Student: The target is a Gcp-like domain-containing protein from the Parcubacteria group: MILCIDTTQKEKLEVRIYDSRREQSDMISVPFFCNESELLLKTIDDILKKNTLQKPQGIIVVKGATGRFSRIRLGVTITNALGFAWDVPVFGILQNEEIESAVHTISESAGFEAPVIPVYDKEPNVI

The starting nanobody, numbered sequentially, is: EVQLVESGGGLVQAGGSLRLSCVASGINIRDNMMAWYRQPPGNERDWVATIKKDKTREADSVKGRFTVSRDNAKNTLYLQMNSLEPEDTATYYCWDLSDSIWGQGTLVTVSS

Predicted complex (target, then binder):
């Protein structure tokens, strides 16, 4: 089971579970409000408990998008912290990339290696 | 102002050793997740090692030769590099993953 984190959408965060067949098996979508770090951590805990998981086998995060730096940083920082603590691989995708191919790629890794590096200026000129 | 400043790079013969330092100012790196990356000439940045608290992880290419460590009292991250090889030639960067801050880099050149 691969956990996928997207904090880059305009009004919501999304957390998803992908199975070994690279199919989405669950999703929680929550509107942004106060205490975004606590909101993301609670949402992750909720989806793992709902699926009877103590930890995922890996974490995918949207590491870059057009949008606010703080939201990209939120997802990436929490992904790196959890991946390191759980000793599971982490992988970053851009907003326009196919998540299913990333699920395949991360499934070949056994533990935490390189952390995800956020991409803040992936588009021509953010302003 | 918040900065990470790498130092300790230079020219060294193959088989030699260097110790890189990354001094933080304007922030406290105590227990932060910190990493070393390197950029060989004409190539992309490669991950070298990560440290959080007392746990470390190293890339396979440097495992057993490089050791990452931290001195919280000096607010400093270290990379001890032993048994250096010409392919270790790169600009070495430290990165504070917790605060998303990069250093400016220090050049290491390993001659044969």
């Amino acid at each position: 089971m691969i956990l996928c984190i997207d904090t880059t959408q305009k009004e919501k965060l999304e957390v998803r579970i992908y199975d070994s067949r690279r199919e989405q098996s669950d999703m929680i979508s929550v509107p942004f409000f106060c205490n975004e770090s606590e909101l993301l951590l609670k949402t992750i805990d909720d989806i793992l408990k709902k699926n009877t998981l103590q930890k995922p086998q890996g974490i995918i995060v949207v590491k870059g998008a057009t949008g606010r730096f703080s939201r990209i940083r939120l997802g990436v920082t929490i992904t790196n912290a959890l991946g390191f603590a759980w000793d599971v691989p982490v992988f970053g995708i851009l907003q326009n990339e196919e998540i299913e191919s990333a699920v395949h790629t991360i499934s070949e890794s056994a533990g935490f290696e390189a952390p995800v590096i956020p991409v803040y200026d992936k588009e021509p000129n953010v302003i | 102002e918040v900065q990470l400043v790498e130092s300790g790079g230079g020219l060294v013969q193959a088989g030699g050793s260097l110790r890189l330092s990354c001094v933080a100012s304007g922030i406290n790196i105590r227990d932060n997740m910190m990493a070393w990356y390197r950029q060989p000439p004409g190539n992309e940045r490669d991950w070298v090692a990560t440290i959080k608290k007392d746990k470390t992880r190293e890339a396979d290419s440097v495992k057993g030769r490089f050791t990452v460590s931290r001195d919280n009292a000096k607010n400093t991250l270290y990379l001890q590099m032993n048994s250096l090889e010409p392919e270790d030639t790169a600009t070495y960067y430290c990165w504070d993953l917790s605060d998303s801050i990069w250093g400016q880099g220090t050049l290491v050149t390993v001659s044969s």

Tutor: Every structure and outcome we discuss is computed, not measured.

Student: In the binder's CDR2, Lys52 rests against the target's Phe84. I claim Lys52Tyr binds better. Do you agree?

Tutor: Agreed, it is predicted to bind better and becomes the baseline. Tyr52 keeps Phe84 and adds the target's Ala81, though the binder's Trp95 loosens from target Ile117 and Pro118. This nonpolar patch of helix probably prefers an uncharged neighbor.

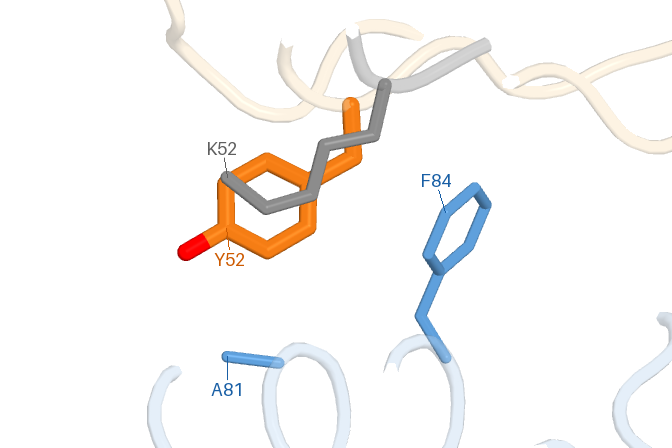
Lys52Tyr beside Ala81 and Phe84, with the old side chain gray, the new one orange and target residues blue. These views use one predicted model apiece and draw its polar contacts as dashes; the discussion ignores those that don't recur across predictions.

Student: Tyr52 now touches the target's Ala81 and Phe84. Is Tyr52Phe a stronger binder?

Tutor: No, it should bind about as well. Phenylalanine keeps both contacts, suggesting the hydroxyl contributes little. Tyrosine stays.

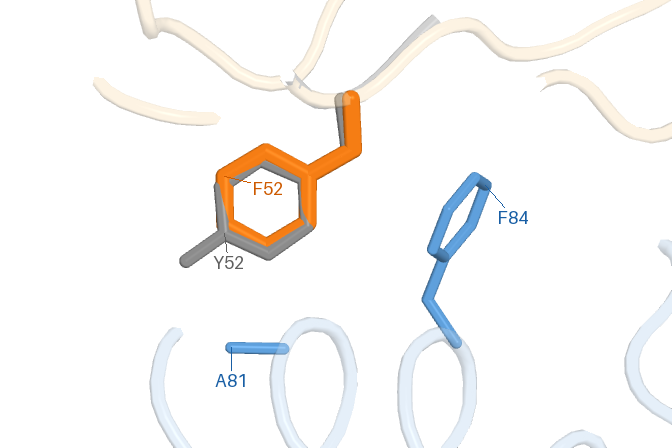
Tyr52Phe with target Ala81 and Phe84.

Student: Arg57, also in CDR2, lies against the target's Phe84 and Asp87, forming a salt bridge with the latter. Could Arg57Ile weaken the interaction?

Tutor: Yes, the prediction is far weaker. No reliable placement on the target emerges, perhaps because isoleucine cannot pair with Asp87.

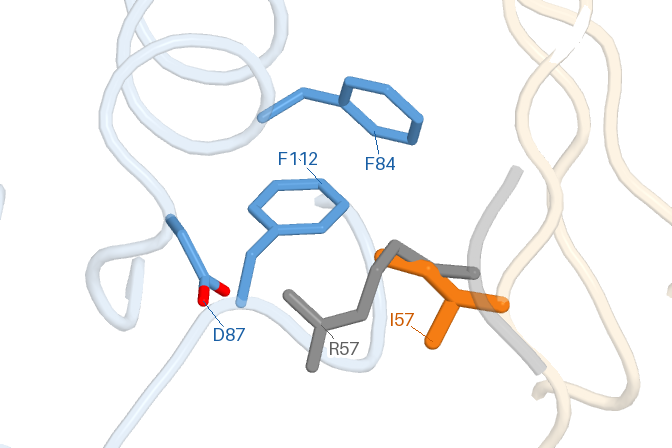
Arg57Ile with target Phe84, Asp87 and Phe112.

Student: What is the binding outcome of Arg57Gly, removing the side chain that meets Phe84 and Asp87?

Tutor: A large predicted reduction, with the binding mode uncertain. Glycine offers neither charge nor side-chain packing, and may also loosen the backbone.

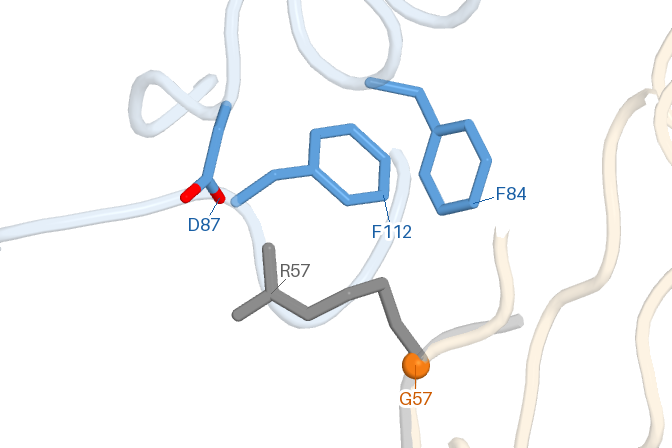
Arg57Gly with target Phe84, Asp87 and Phe112.

Student: Leu97 in CDR3 touches the target's Pro115. Does Leu97Val outperform the baseline?

Tutor: No, they are predicted to perform alike, so leucine stays. Valine touches target Asn80 as well as Pro115, and the binder's Trp95 settles against Pro115, Ile117 and Pro118. Extra contacts need not bring a gain.

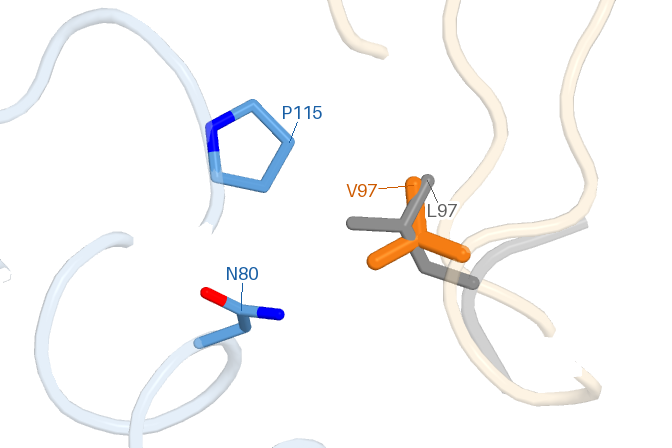
Leu97Val with target Asn80 and Pro115.

Student: Back to Tyr52, against the target's Ala81 and Phe84. My claim is that Tyr52Leu beats the baseline.

Tutor: I disagree; predicted binding is about equal, and we keep tyrosine. Leucine holds Phe84 but loses Ala81, while binder Arg57 gains target Phe112 and binder Trp95 regains Pro118. Nonpolar bulk seems sufficient here, without a ring.

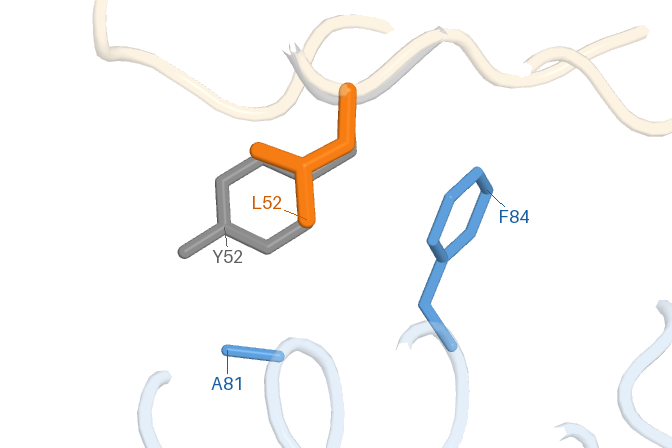
Tyr52Leu with target Ala81 and Phe84.

Student: Is Arg57Glu stronger, reversing the charge that pairs with the target's Asp87?

Tutor: No, it is modelled as far weaker, without a trustworthy complex. Glutamate forfeits the salt bridge and would probably repel Asp87.

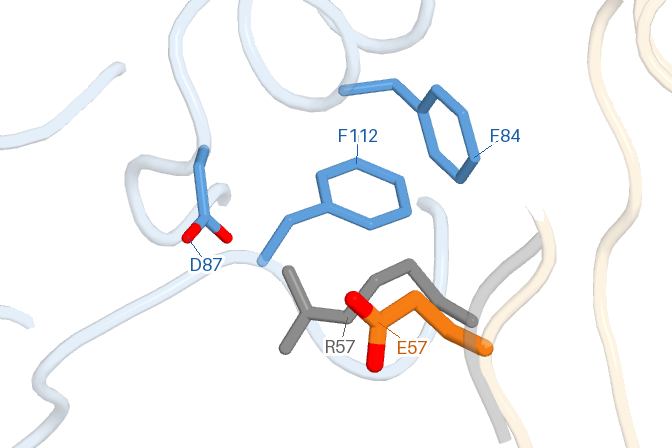
Arg57Glu with target Phe84, Asp87 and Phe112.

Student: Thr56 in CDR2 only grazes the target's Phe84. Could Thr56Ser weaken binding?

Tutor: Unlikely; it should stay similar, so threonine remains. Serine also just brushes Phe84, while binder Arg57 picks up target Phe112. The lost methyl group apparently does little.

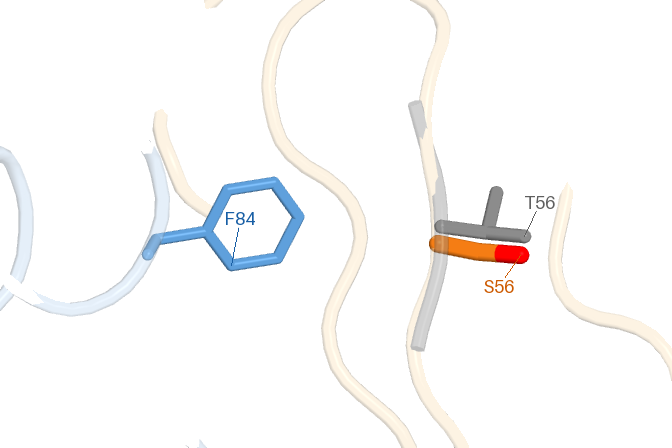
Thr56Ser with target Phe84.

Student: What comes of Arg57Asp, placing a short acid by the target's Phe84 and Asp87?

Tutor: A large drop in predicted binding, with no dependable docking. As with glutamate, like charges would replace an attractive pair.

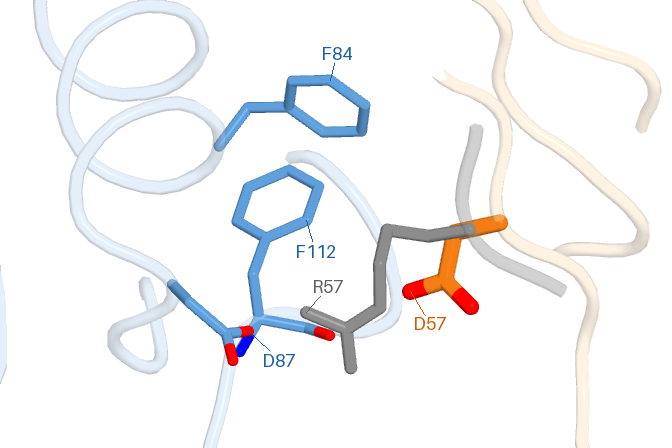
Arg57Asp with target Phe84, Asp87 and Phe112.

Student: Arg57Tyr offers a ring where arginine meets Phe84 and Asp87. Does it outperform the baseline?

Tutor: No, it is predicted to underperform badly, and its placement is unresolved. A ring and a hydroxyl seem unable to replace the long, positive side chain.

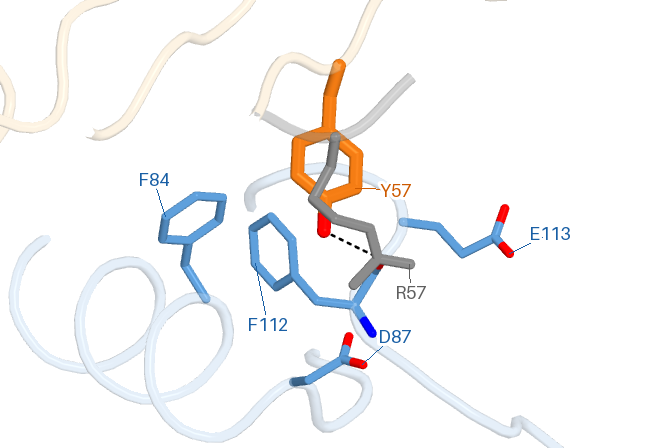
Arg57Tyr with target Phe84, Asp87, Phe112 and Glu113.

Student: Asp99 in CDR3 makes only glancing contact with the target's Arg73. I claim Asp99Asn is the better binder.

Tutor: I disagree; the predictions are about level, and aspartate stays. Asparagine is just as marginal to Arg73, so the charge seems to matter little in this baseline.

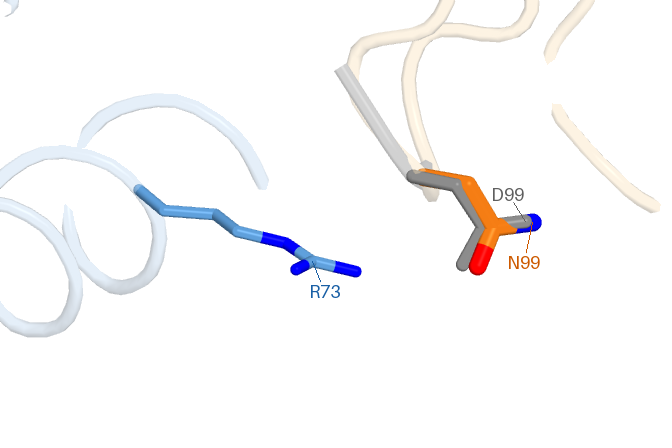
Asp99Asn with target Arg73.

Student: Met33 in CDR1 sits against the target's Asn80 and Phe84. Is Met33Ile stronger?

Tutor: No, it is expected to be far weaker, and no convincing complex forms. Both residues are hydrophobic, so shape may be responsible: methionine is slender and flexible, whereas isoleucine branches near the backbone.

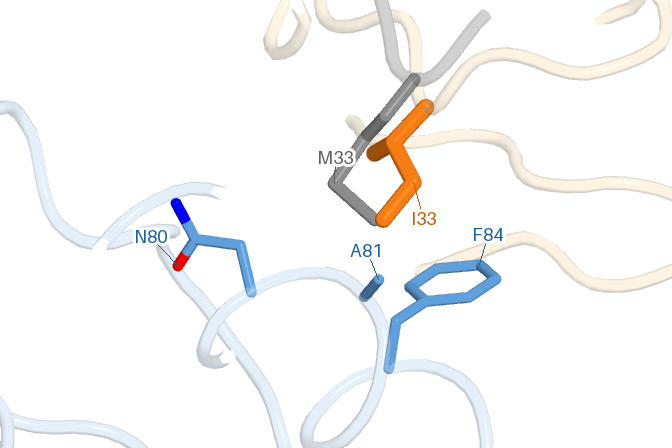
Met33Ile with target Asn80, Ala81 and Phe84.

Student: Could Arg57Leu, putting a nonpolar group by the target's Phe84 and Asp87, weaken the interaction?

Tutor: Yes, it likely weakens it greatly, leaving the binder's position uncertain. Like every other replacement here, it lacks a positive charge for Asp87, the simplest shared explanation.

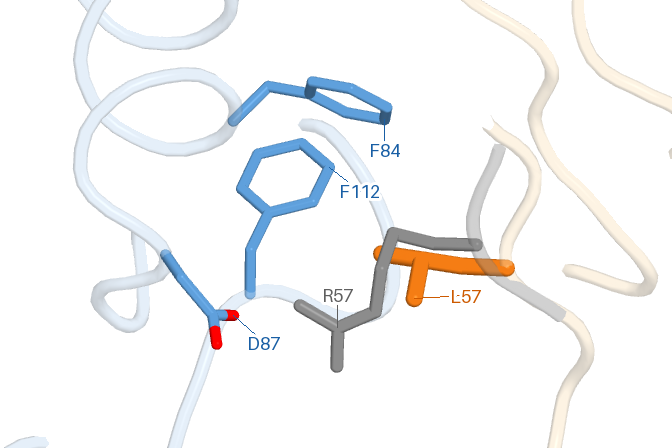
Arg57Leu with target Phe84, Asp87 and Phe112.

Student: What is the outcome of Leu97Arg, where leucine contacts the target's Pro115?

Tutor: A large predicted reduction, with no credible binding mode. Since valine is tolerated, this spot probably suits compact nonpolar groups and cannot accommodate a long, charged one.

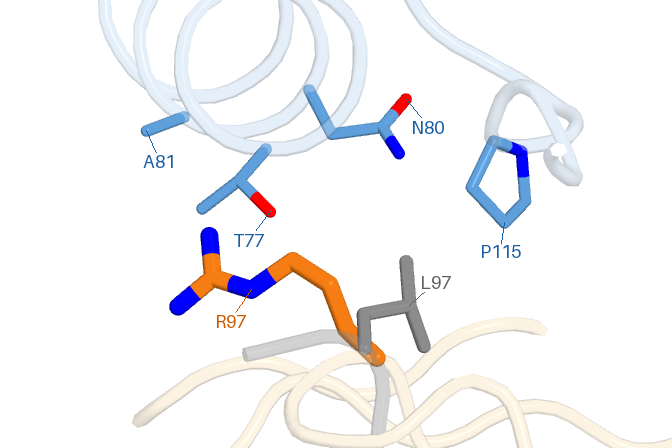
Leu97Arg with target Thr77, Asn80, Ala81 and Pro115.

Student: Trp95 in CDR3 only skims the target's Ile117 and Pro118. Does Trp95Leu outperform the baseline?

Tutor: Yes, it is predicted to, and becomes the new baseline. Leu95 nestles against Ile117, and binder Arg57 gains target Phe112. The smaller side chain may fit this loop more comfortably.

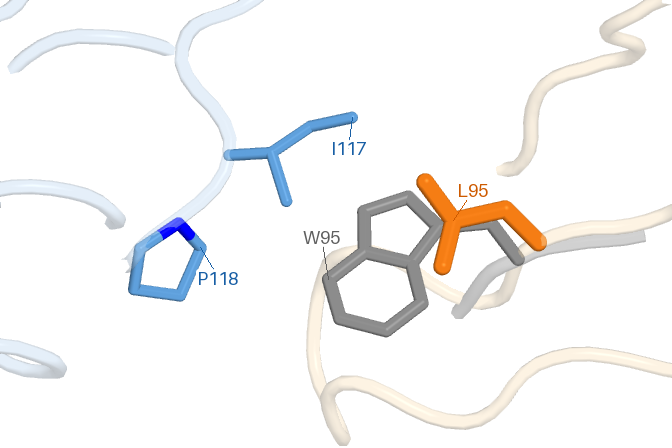
Trp95Leu with target Ile117 and Pro118.

Student: Ser100 in CDR3 scarcely reaches the target's Pro118 and Tyr120. I claim Ser100Phe binds better than this baseline.

Tutor: Agreed, predicted binding improves, and the mutation is kept. Phe100 contacts target Arg73 and Val76 on the helix, and Ile117 and Pro118 on the loop. The ring probably covers nonpolar surface that serine leaves exposed.

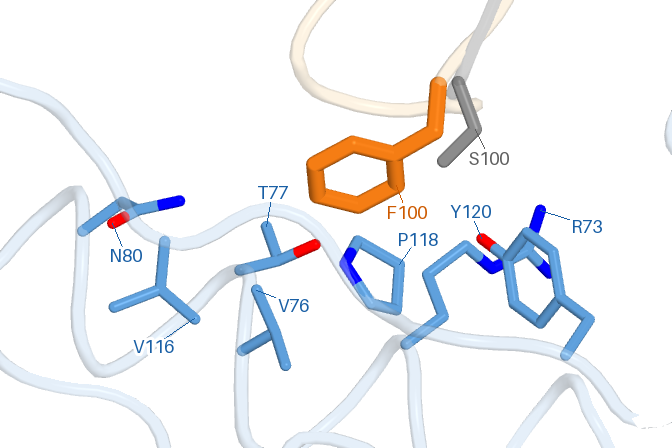
Ser100Phe with target Arg73, Val76, Pro118, Tyr120 and nearby residues.

Student: Which design comes out best overall?

Tutor: Lys52Tyr+Trp95Leu+Ser100Phe, which has a confidently modelled interface and is predicted to bind far better than the start: EVQLVESGGGLVQAGGSLRLSCVASGINIRDNMMAWYRQPPGNERDWVATIYKDKTREADSVKGRFTVSRDNAKNTLYLQMNSLEPEDTATYYCLDLSDFIWGQGTLVTVSS

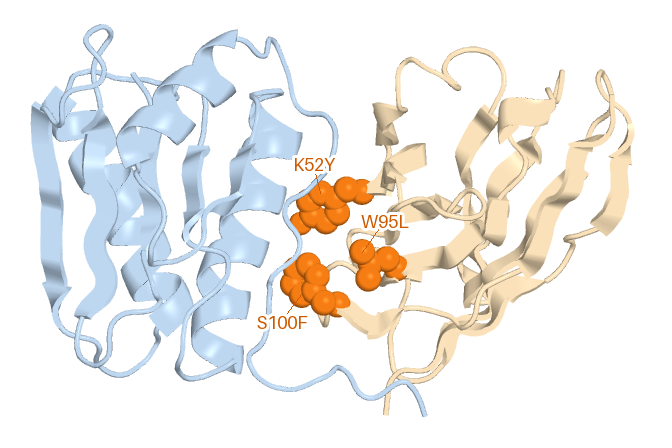
The final complex, with the target pale blue, the binder pale orange and side chains that differ from the start as orange spheres.

Student: So what does this target want from a binder?

Tutor: The predictions favor nonpolar packing anchored by a charge pair. Keep binder Arg57, which bridges to target Asp87 and, in the final model, hydrogen-bonds to Phe84's backbone. Around Phe84, keep the flexible Met33 and use tyrosine, phenylalanine or leucine at binder position 52.

Along the target's loop, they favor leucine at 95 against Ile117, leucine or valine at 97 against Pro115, and phenylalanine at 100 spanning to the helix. The binder's framework residues Tyr37, Trp47 and Trp102 also contact this loop, but are untested.

Binder positions 56 and 99 tolerate conservative mutations, although Asp99 forms a salt bridge with target Arg73 in the final model and may matter more there. Avoid replacing Arg57 with neutral or acidic residues, and avoid isoleucine at 33 and arginine at 97.